# An antibody Fv against a Macrococcus DUF1033 family protein

## Sequences and site

Target, a DUF1033 family protein from Macrococcus: MFQIKIMRADYEGWWLFEDWQEKVVLTKTFETRAEFMAGYQKQLIDLRQQYPNEVIGKYNIHAFYKNCELEFCEECDEDVQIYHSVIPLENGDVLQDGKLCKCIN

Starting Fv: VH: DVQLKQSGSSLVQPSQSLSVTCTVSGFSLARSYIHWVRQSPGKGLEWLGVIITVENAAYNAAFISRLSITKDNSKSQVFFKMNSLQARDTAIYYCARLPTPVPDEDGNYYWGQGTSVTVSS VL: DIQVTQTPSSLSASLGGKVTITCKTSQDINNNLAWYQHKPGKGPRLLIHYASTLAPGIPSRFSGSGSGRDYSFSISNLEPEDIATYYCLQYLDLYTFGGGTKLEIK

A model of the two together, with the target as the first chain:
């Protein structure tokens, strides 16, 4: 079983702090590796149409943001940057070392 | 403009704790990650940790058991505390903004002036 | 943990010459590598980030290259002010400095 989790947080998804699953706003599930790889590529394409900024960190996790998307942090008394991160999983485990499809992107 | 100003330089007895405050100005602490790095005579530069959000920090595994990094965004201050110091912890300790996979639009990768810490042998 | 192996540990070179320092990592770091200059009595100075991008105010005689696990840093047209210790820093998975390279100019 493969999943894509979209995480919305005031930190990039590749940090994977213990609270990261509390920040997940969307989960997509796929039965096959082929369906997952297609869905993963489509997800990245869709986010590129919505967000001007894309960065890639640890485990080939992509984070998307726009500079004007801020959220007030009461503890900070300031606005903080919001990131949307695409977390790929296989059987409940985060895929590590970017072991995604080597054929495309 | 941009400044990271450190306090708390000290002579420390063995097994005591070190506390250093880094006060930032010219940029938003809430939207920045502040790192701690030390320079020791025998080992050069060594990364210690980073404060990411008020609730989350990341640490070098060798220090995680005795290191705490916290911050108060309203005061623009980052607090470094390391326990159980030994002679080998004698070093200059820095707070810094370091490169990340996310580009800093300002290009401001500044270091504090350093806090010299001597642990008596 | 990403291990970083920086070579050589020391260099001696002539004014006007060129030196090259290498940094190898235990896994692909997607160009998340910086180069620092460190002189006694001063804080470290960022020279290059993202493998090859010069930091603001850094002369073009400093250069960086490489990808994946293999990175190089070069100083051309060496000047007396280049006497320092140089470090690479990987920043993909936490942060790891290389062991450093002491540069002397004879």
């Amino acid at each position: 079983m493969f999943q894509i989790k979209i995480m919305r947080a005031d930190y990039e998804g590749w940090w994977l702090f213990e609270d990261w699953q509390e920040k997940v706003v969307l989960t997509k599930t796929f039965e096959t590796r082929a369906e997952f790889m297609a869905g993963y590529q489509k997800q990245l394409i869709d986010l590129r149409q919505q967000y001007p900024n894309e960065v890639i960190g640890k485990y080939n996790i992509h984070a998307f943001y726009k500079n004007c998307e801020l959220e007030f942090c009461e503890e900070c008394d300031e606005d903080v940057q919001i990131y949307h991160s695409v977390i790929p999983l296989e059987n409940g485990d985060v895929l590590q070392d970017g072991k995604l499809c080597k054929c495309i992107n | 403009d941009v400044q990271l100003k450190q306090s708390g330089s000290s002579l420390v007895q063995p097994s005591q704790s070190l506390s250093v405050t880094c006060t930032v100005s010219g940029f938003s602490l809430a939207r920045s990650y502040i790192h701690w790095v030390r320079q020791s005579p025998g080992k050069g530069l060594e990364w210690l940790g980073v404060i990411i959000t008020v609730e989350n920090a990341a640490y070098n595994a060798a220090f995680i058991s005795r290191l705490s990094i916290t911050k108060d965004n309203s005061k623009s201050q980052v607090f470094f505390k390391m326990n159980s110091l030994q002679a080998r912890d004698t070093a200059i300790y820095y707070c810094a903004r370091l490169p990340t996979p996310v580009p800093d639009e300002d290009g401001n990768y500044y270091w504090g002036q350093g806090t010299s810490v001597t642990v008596s042998s | 943990d990403i291990q970083v192996t920086q070579t050589p540990s020391s260099l001696s070179a002539s004014l006007g010459g060129k030196v090259t320092i290498t940094c190898k990592t235990s896994q692909d770091i997607n160009n998340n590598l910086a180069w620092y200059q460190h002189k006694p009595g001063k804080g470290p100075r960022l020279l290059i980030h993202y493998a090859s991008t010069l930091a603001p105010g850094i002369p073009s005689r400093f250069s960086g290259s490489g990808s994946g696990r293999d990175y190089s840093f070069s100083i051309s047209n060496l000047e007396p002010e280049d006497i320092a210790t140089y470090y690479c820093l990987q920043y993909l998975d936490l942060y790891t400095f290389g062991g450093g390279t002491k540069l002397e100019i004879k």

The site combined aromatic residues (Y11, W14, W15, F17, Y65, Y83), acidic residues (D10, E12, D19, E75, E78, D79) and a strand running from V55 to K58. Binder residues are marked VH or VL and numbered sequentially along each chain; unmarked residues belong to the target. All structures and binding outcomes here were computed, and none was measured.

## CDR-H3 and neighbouring loops

The first variant combined A to Y at VH position 57, P to R at VH 101 and D to W at VL 93. Its predicted effect was to reduce binding greatly. Originally, VH A57 grazed F17, VH P101 rested on W14 and VL D93 formed a salt bridge with K58. The variant could not be placed reliably, leaving the cause unresolved.

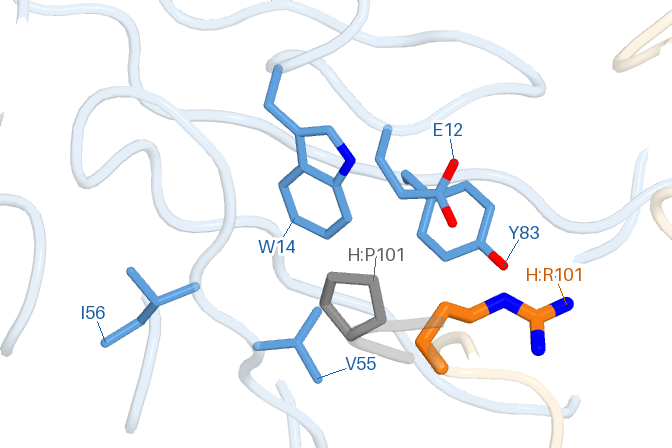
VH P to R at position 101, overlaid on the earlier pose near E12, W14 and V55, with the old side chain gray, the new one orange and target residues blue. Only one of the repeated predictions is pictured each time, with dashes for its possible hydrogen bonds; some don't hold up in repeat predictions, and the text doesn't count them.

Replacing P with F at VH position 101 weakened the predicted interaction. The ring kept the W14 contact and reached G57, but VL L92 lost G57 and VH E105 lost its hydrogen bond to N67. Its bulk may have displaced neighbouring loops.

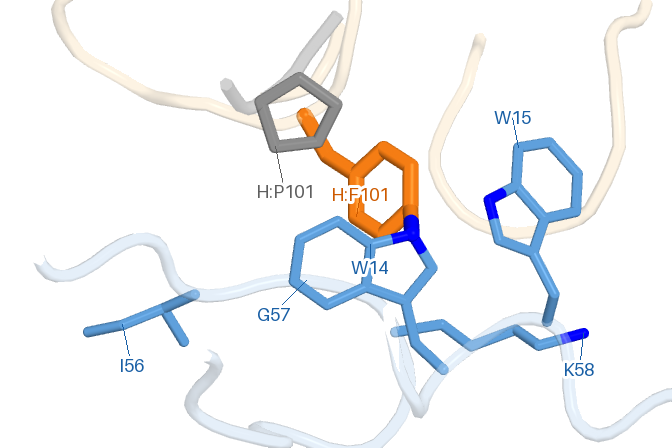
VH P to F at position 101, with W14, W15, G57 and K58.

With E to R at VH position 55 and V to R at VH 102, modelled binding was stronger than in the starting design. VH R55 turned a like-charge encounter with E75 into a salt bridge. VH R102 kept the valine's packing on V55 and Y65, gave up W14, and gained a salt bridge to E12 and a hydrogen bond to Y83. Both arginines suited their acidic surroundings, though neither was tested alone. This variant became the current lead.

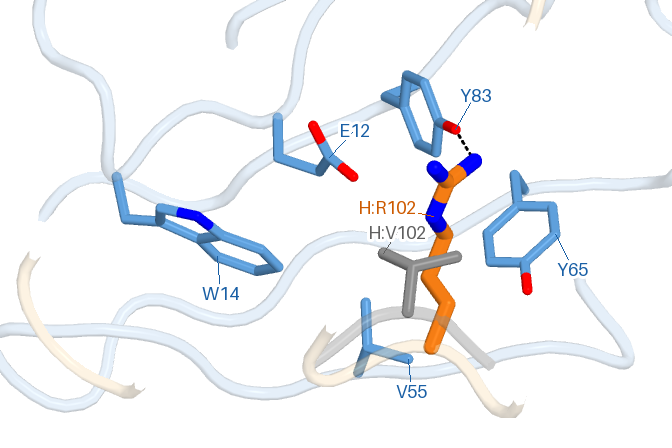
VH V to R at position 102, with E12, V55, Y65 and Y83.

## CDR-H2 and the aromatic patch

Together, R to W at VH position 55 and A to L at VH 57 sharply weakened predicted binding. Tryptophan could not replace the salt bridge to E75, and leucine added bulk beside F17, but without a dependable pose these remained only possible causes.

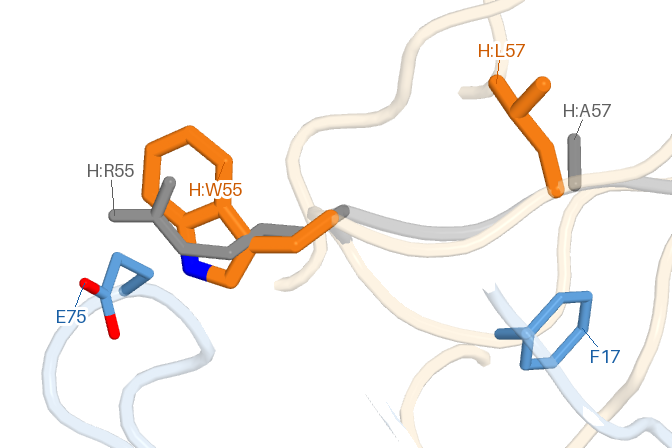
VH R to W at position 55 and A to L at position 57, with F17 and E75.

The binder was next altered by I to Y at VH position 52. Its modelled grip loosened greatly. Isoleucine had nestled against W15 and F17; tyrosine yielded no credible pose, perhaps because its ring was too large for that space.

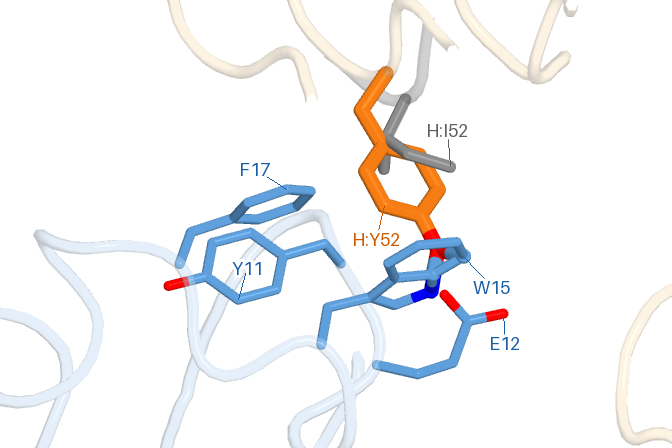
VH I to Y at position 52, with Y11, W15 and F17.

What I to V at VH position 52 did to predicted binding was improve it. Valine retained both aromatic contacts, and VH N56 gained a hydrogen bond to D19. The smaller side chain may have let the loop settle more favorably. The replacement joined the current lead.

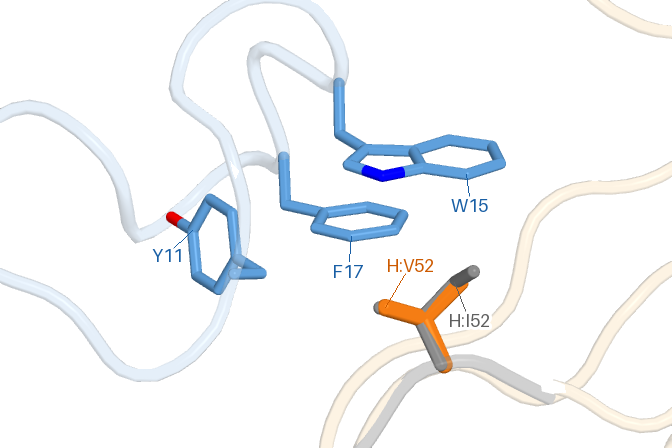
VH I to V at position 52, with Y11, W15 and F17.

The replacement V to D at VH position 50 greatly weakened the computed interaction. Valine had packed against W15, which aspartate only brushed, and contacts with D19, V55 and D79 disappeared elsewhere. A carboxylate was probably a poor partner for this hydrophobic surface.

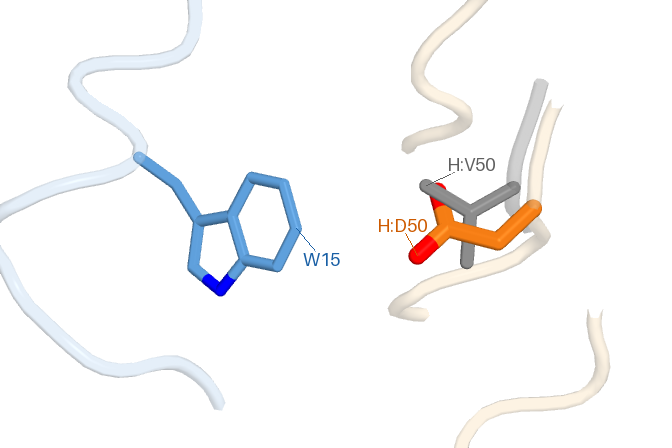
VH V to D at position 50, with W15.

## Around VH positions 53 and 101

In the variant with L to F at VH position 29 and T to H at VH 53, predicted binding was weaker than in the current lead. VH F29 lost the leucine's faint contact with E78. VH H53 hydrogen-bonded to D10 and reached C76, but left Y11. VH R55 gained a salt bridge to D10 while approaching the like-charged K23, and the D19 hydrogen bond vanished. Neither replacement could be blamed separately.

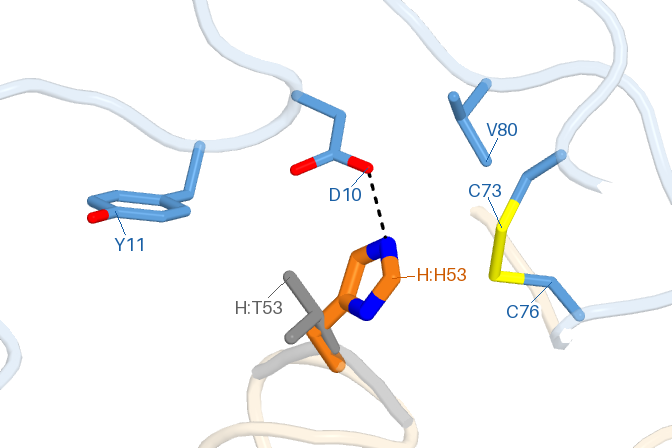
VH T to H at position 53, with D10, Y11 and C76.

P to K at VH position 101 left predicted binding about unchanged. Lysine kept W14 and extended to V55 and G57, while VH N56 lost its bond to D19. The flexible chain seemed tolerated, but the current lead retained proline.

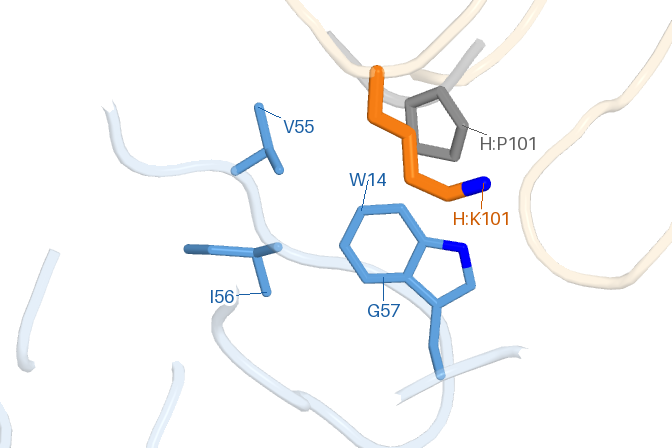
VH P to K at position 101, with W14, V55 and G57.

The binder then received T to Y at VH position 53, and its computed hold slackened. Tyrosine kept Y11, abandoned D10 and hydrogen-bonded to E12 and Y83. Meanwhile, VH Y33 stopped packing on E12, and contacts with D19 and D79 were lost. The new bonds apparently did not repay this rearrangement.

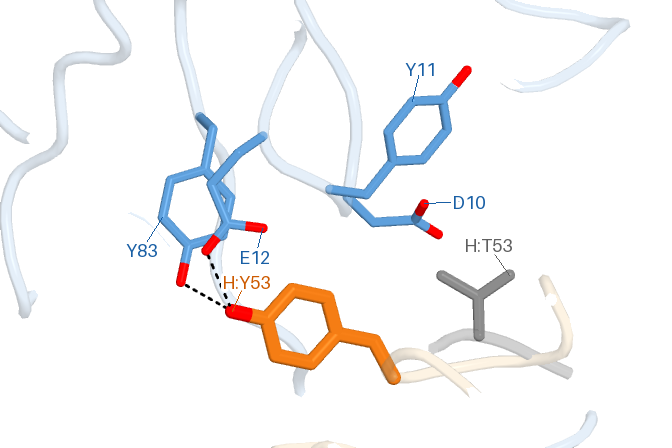
VH T to Y at position 53, with D10, Y11, E12 and Y83.

## Charged and polar contacts

The joint effect of R to W at VH position 31 and R to D at VH 102 was to reduce predicted binding. VH W31 moved from D79 and V80 to L70. VH D102 kept only V55, forfeiting E12, Y65 and Y83. Charge reversal near E12 was a plausible cost, though it was not isolated.

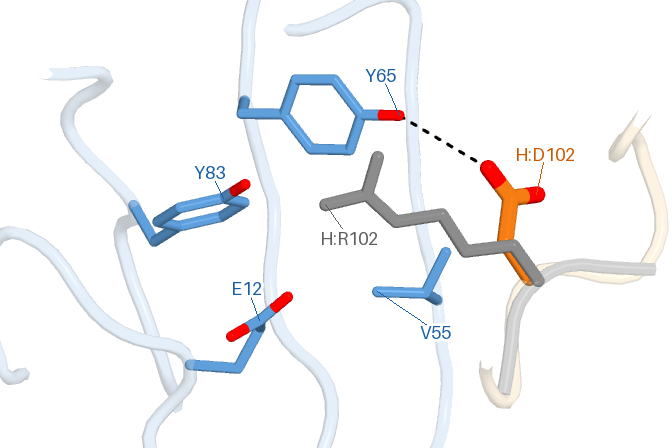
VH R to D at position 102, with E12, V55, Y65 and Y83.

Combining S to R at VH position 28, T to V at VH 53 and R to K at VH 102 weakened the modelled interaction. VH R28 exchanged a hydrogen bond to E78 for a salt bridge, and VH V53 preserved packing on D10 and Y11. VH K102 contacted Y65 and Y83 but lost E12 and V55, suggesting that positive charge alone might not reproduce arginine's fit.

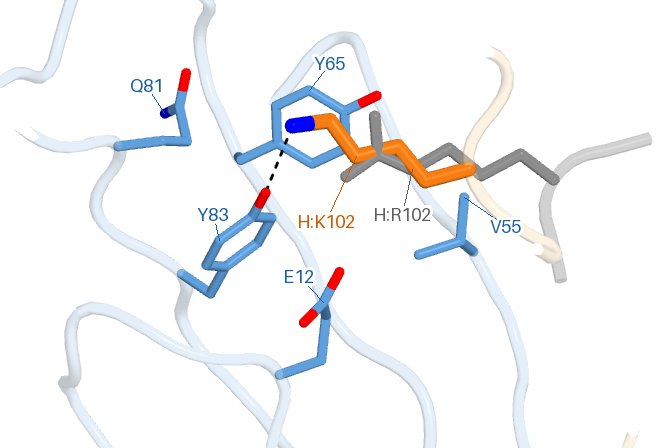
VH R to K at position 102, with E12, V55, Y65 and Y83.

With R to H at VH position 55 and D to S at VL 93, the predicted association was far weaker than in the current lead. VH H55 still hydrogen-bonded to E75 and VL S93 still touched K58, but both salt bridges were gone. Their combined loss probably explained the decline.

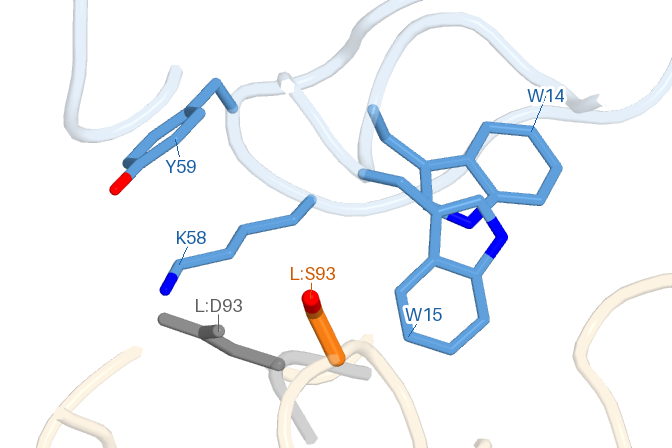
VL D to S at position 93, with W14, W15, K58 and Y59.

R to K at VH position 55, A to L at VH 57 and P to E at VH 101 together lowered predicted binding. VH K55 maintained the E75 salt bridge, and VH L57, like alanine, merely grazed F17. VH E101 made no consistent contact, so losing the packing on W14 may have contributed.

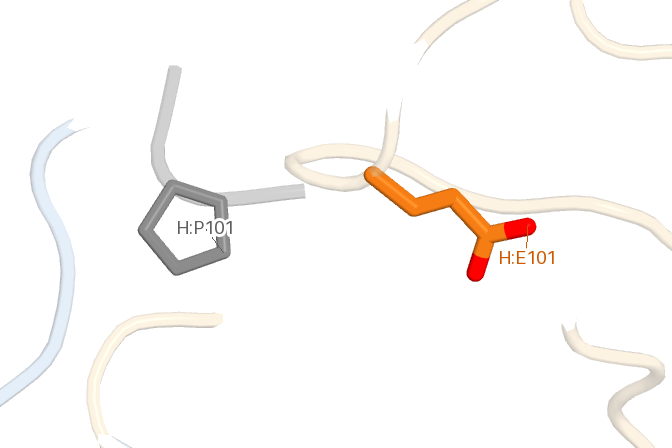
VH P to E at position 101, with the old binder overlaid on the new pose and no target residue near enough to draw.

The binder was altered by Y to E at VH position 33, N to H at VH 56 and P to K at VH 101. Its predicted grip tightened. VH H56 kept F17 and the D19 hydrogen bond while adding packing on Y11 and D19. VH K101 held W14 and reached G57. However, VH E33 traded tyrosine's contacts with E12 and W15 for a like-charge approach to E12, and VH R102 lost its hydrogen bond to Y83. Lysine alone had been neutral, making histidine a plausible but unproven source of the gain. All three replacements were carried forward.

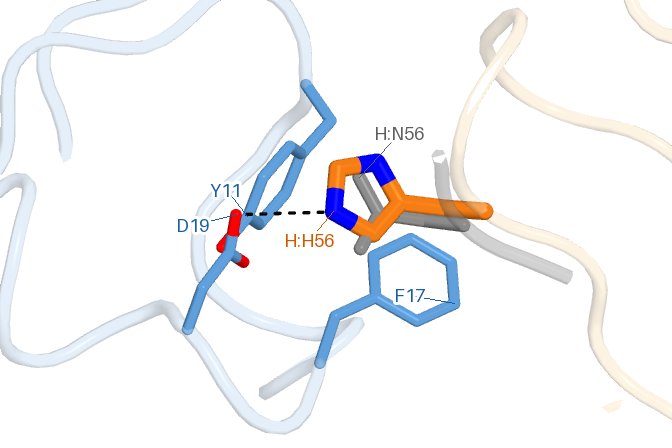
VH N to H at position 56, with Y11, F17 and D19.

## The assembled interface

That variant was the best overall, with a confidently modelled interface and far stronger predicted binding than the starting Fv. Its replacements were VH E33, V52, R55, H56, K101 and R102.

Final sequence: VH: DVQLKQSGSSLVQPSQSLSVTCTVSGFSLARSEIHWVRQSPGKGLEWLGVIVTVRHAAYNAAFISRLSITKDNSKSQVFFKMNSLQARDTAIYYCARLPTKRPDEDGNYYWGQGTSVTVSS VL: DIQVTQTPSSLSASLGGKVTITCKTSQDINNNLAWYQHKPGKGPRLLIHYASTLAPGIPSRFSGSGSGRDYSFSISNLEPEDIATYYCLQYLDLYTFGGGTKLEIK

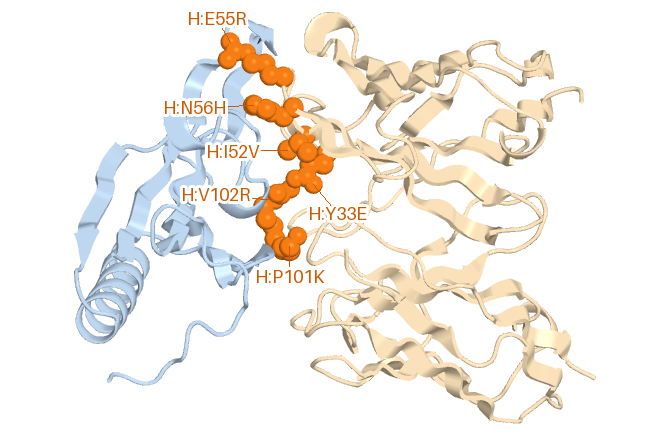
The final complex, with the target pale blue, the binder pale orange and side chains that differ from the start as orange spheres.

The predictions favored compact hydrophobic side chains at VH 50 and 52 against W15 and F17, threonine at VH 53 beside D10 and Y11, and proline or lysine at VH 101 against W14. Around these, they favored arginines at VH 55 and 102 facing E75 and E12, aspartate at VL 93 facing K58, and histidine at VH 56 spanning Y11, F17 and D19, although these preferences came from combined replacements. They argued against large aromatic rings at VH 52, 53 and 101, aspartate at VH 50, and giving up the salt bridges to E12, K58 and E75.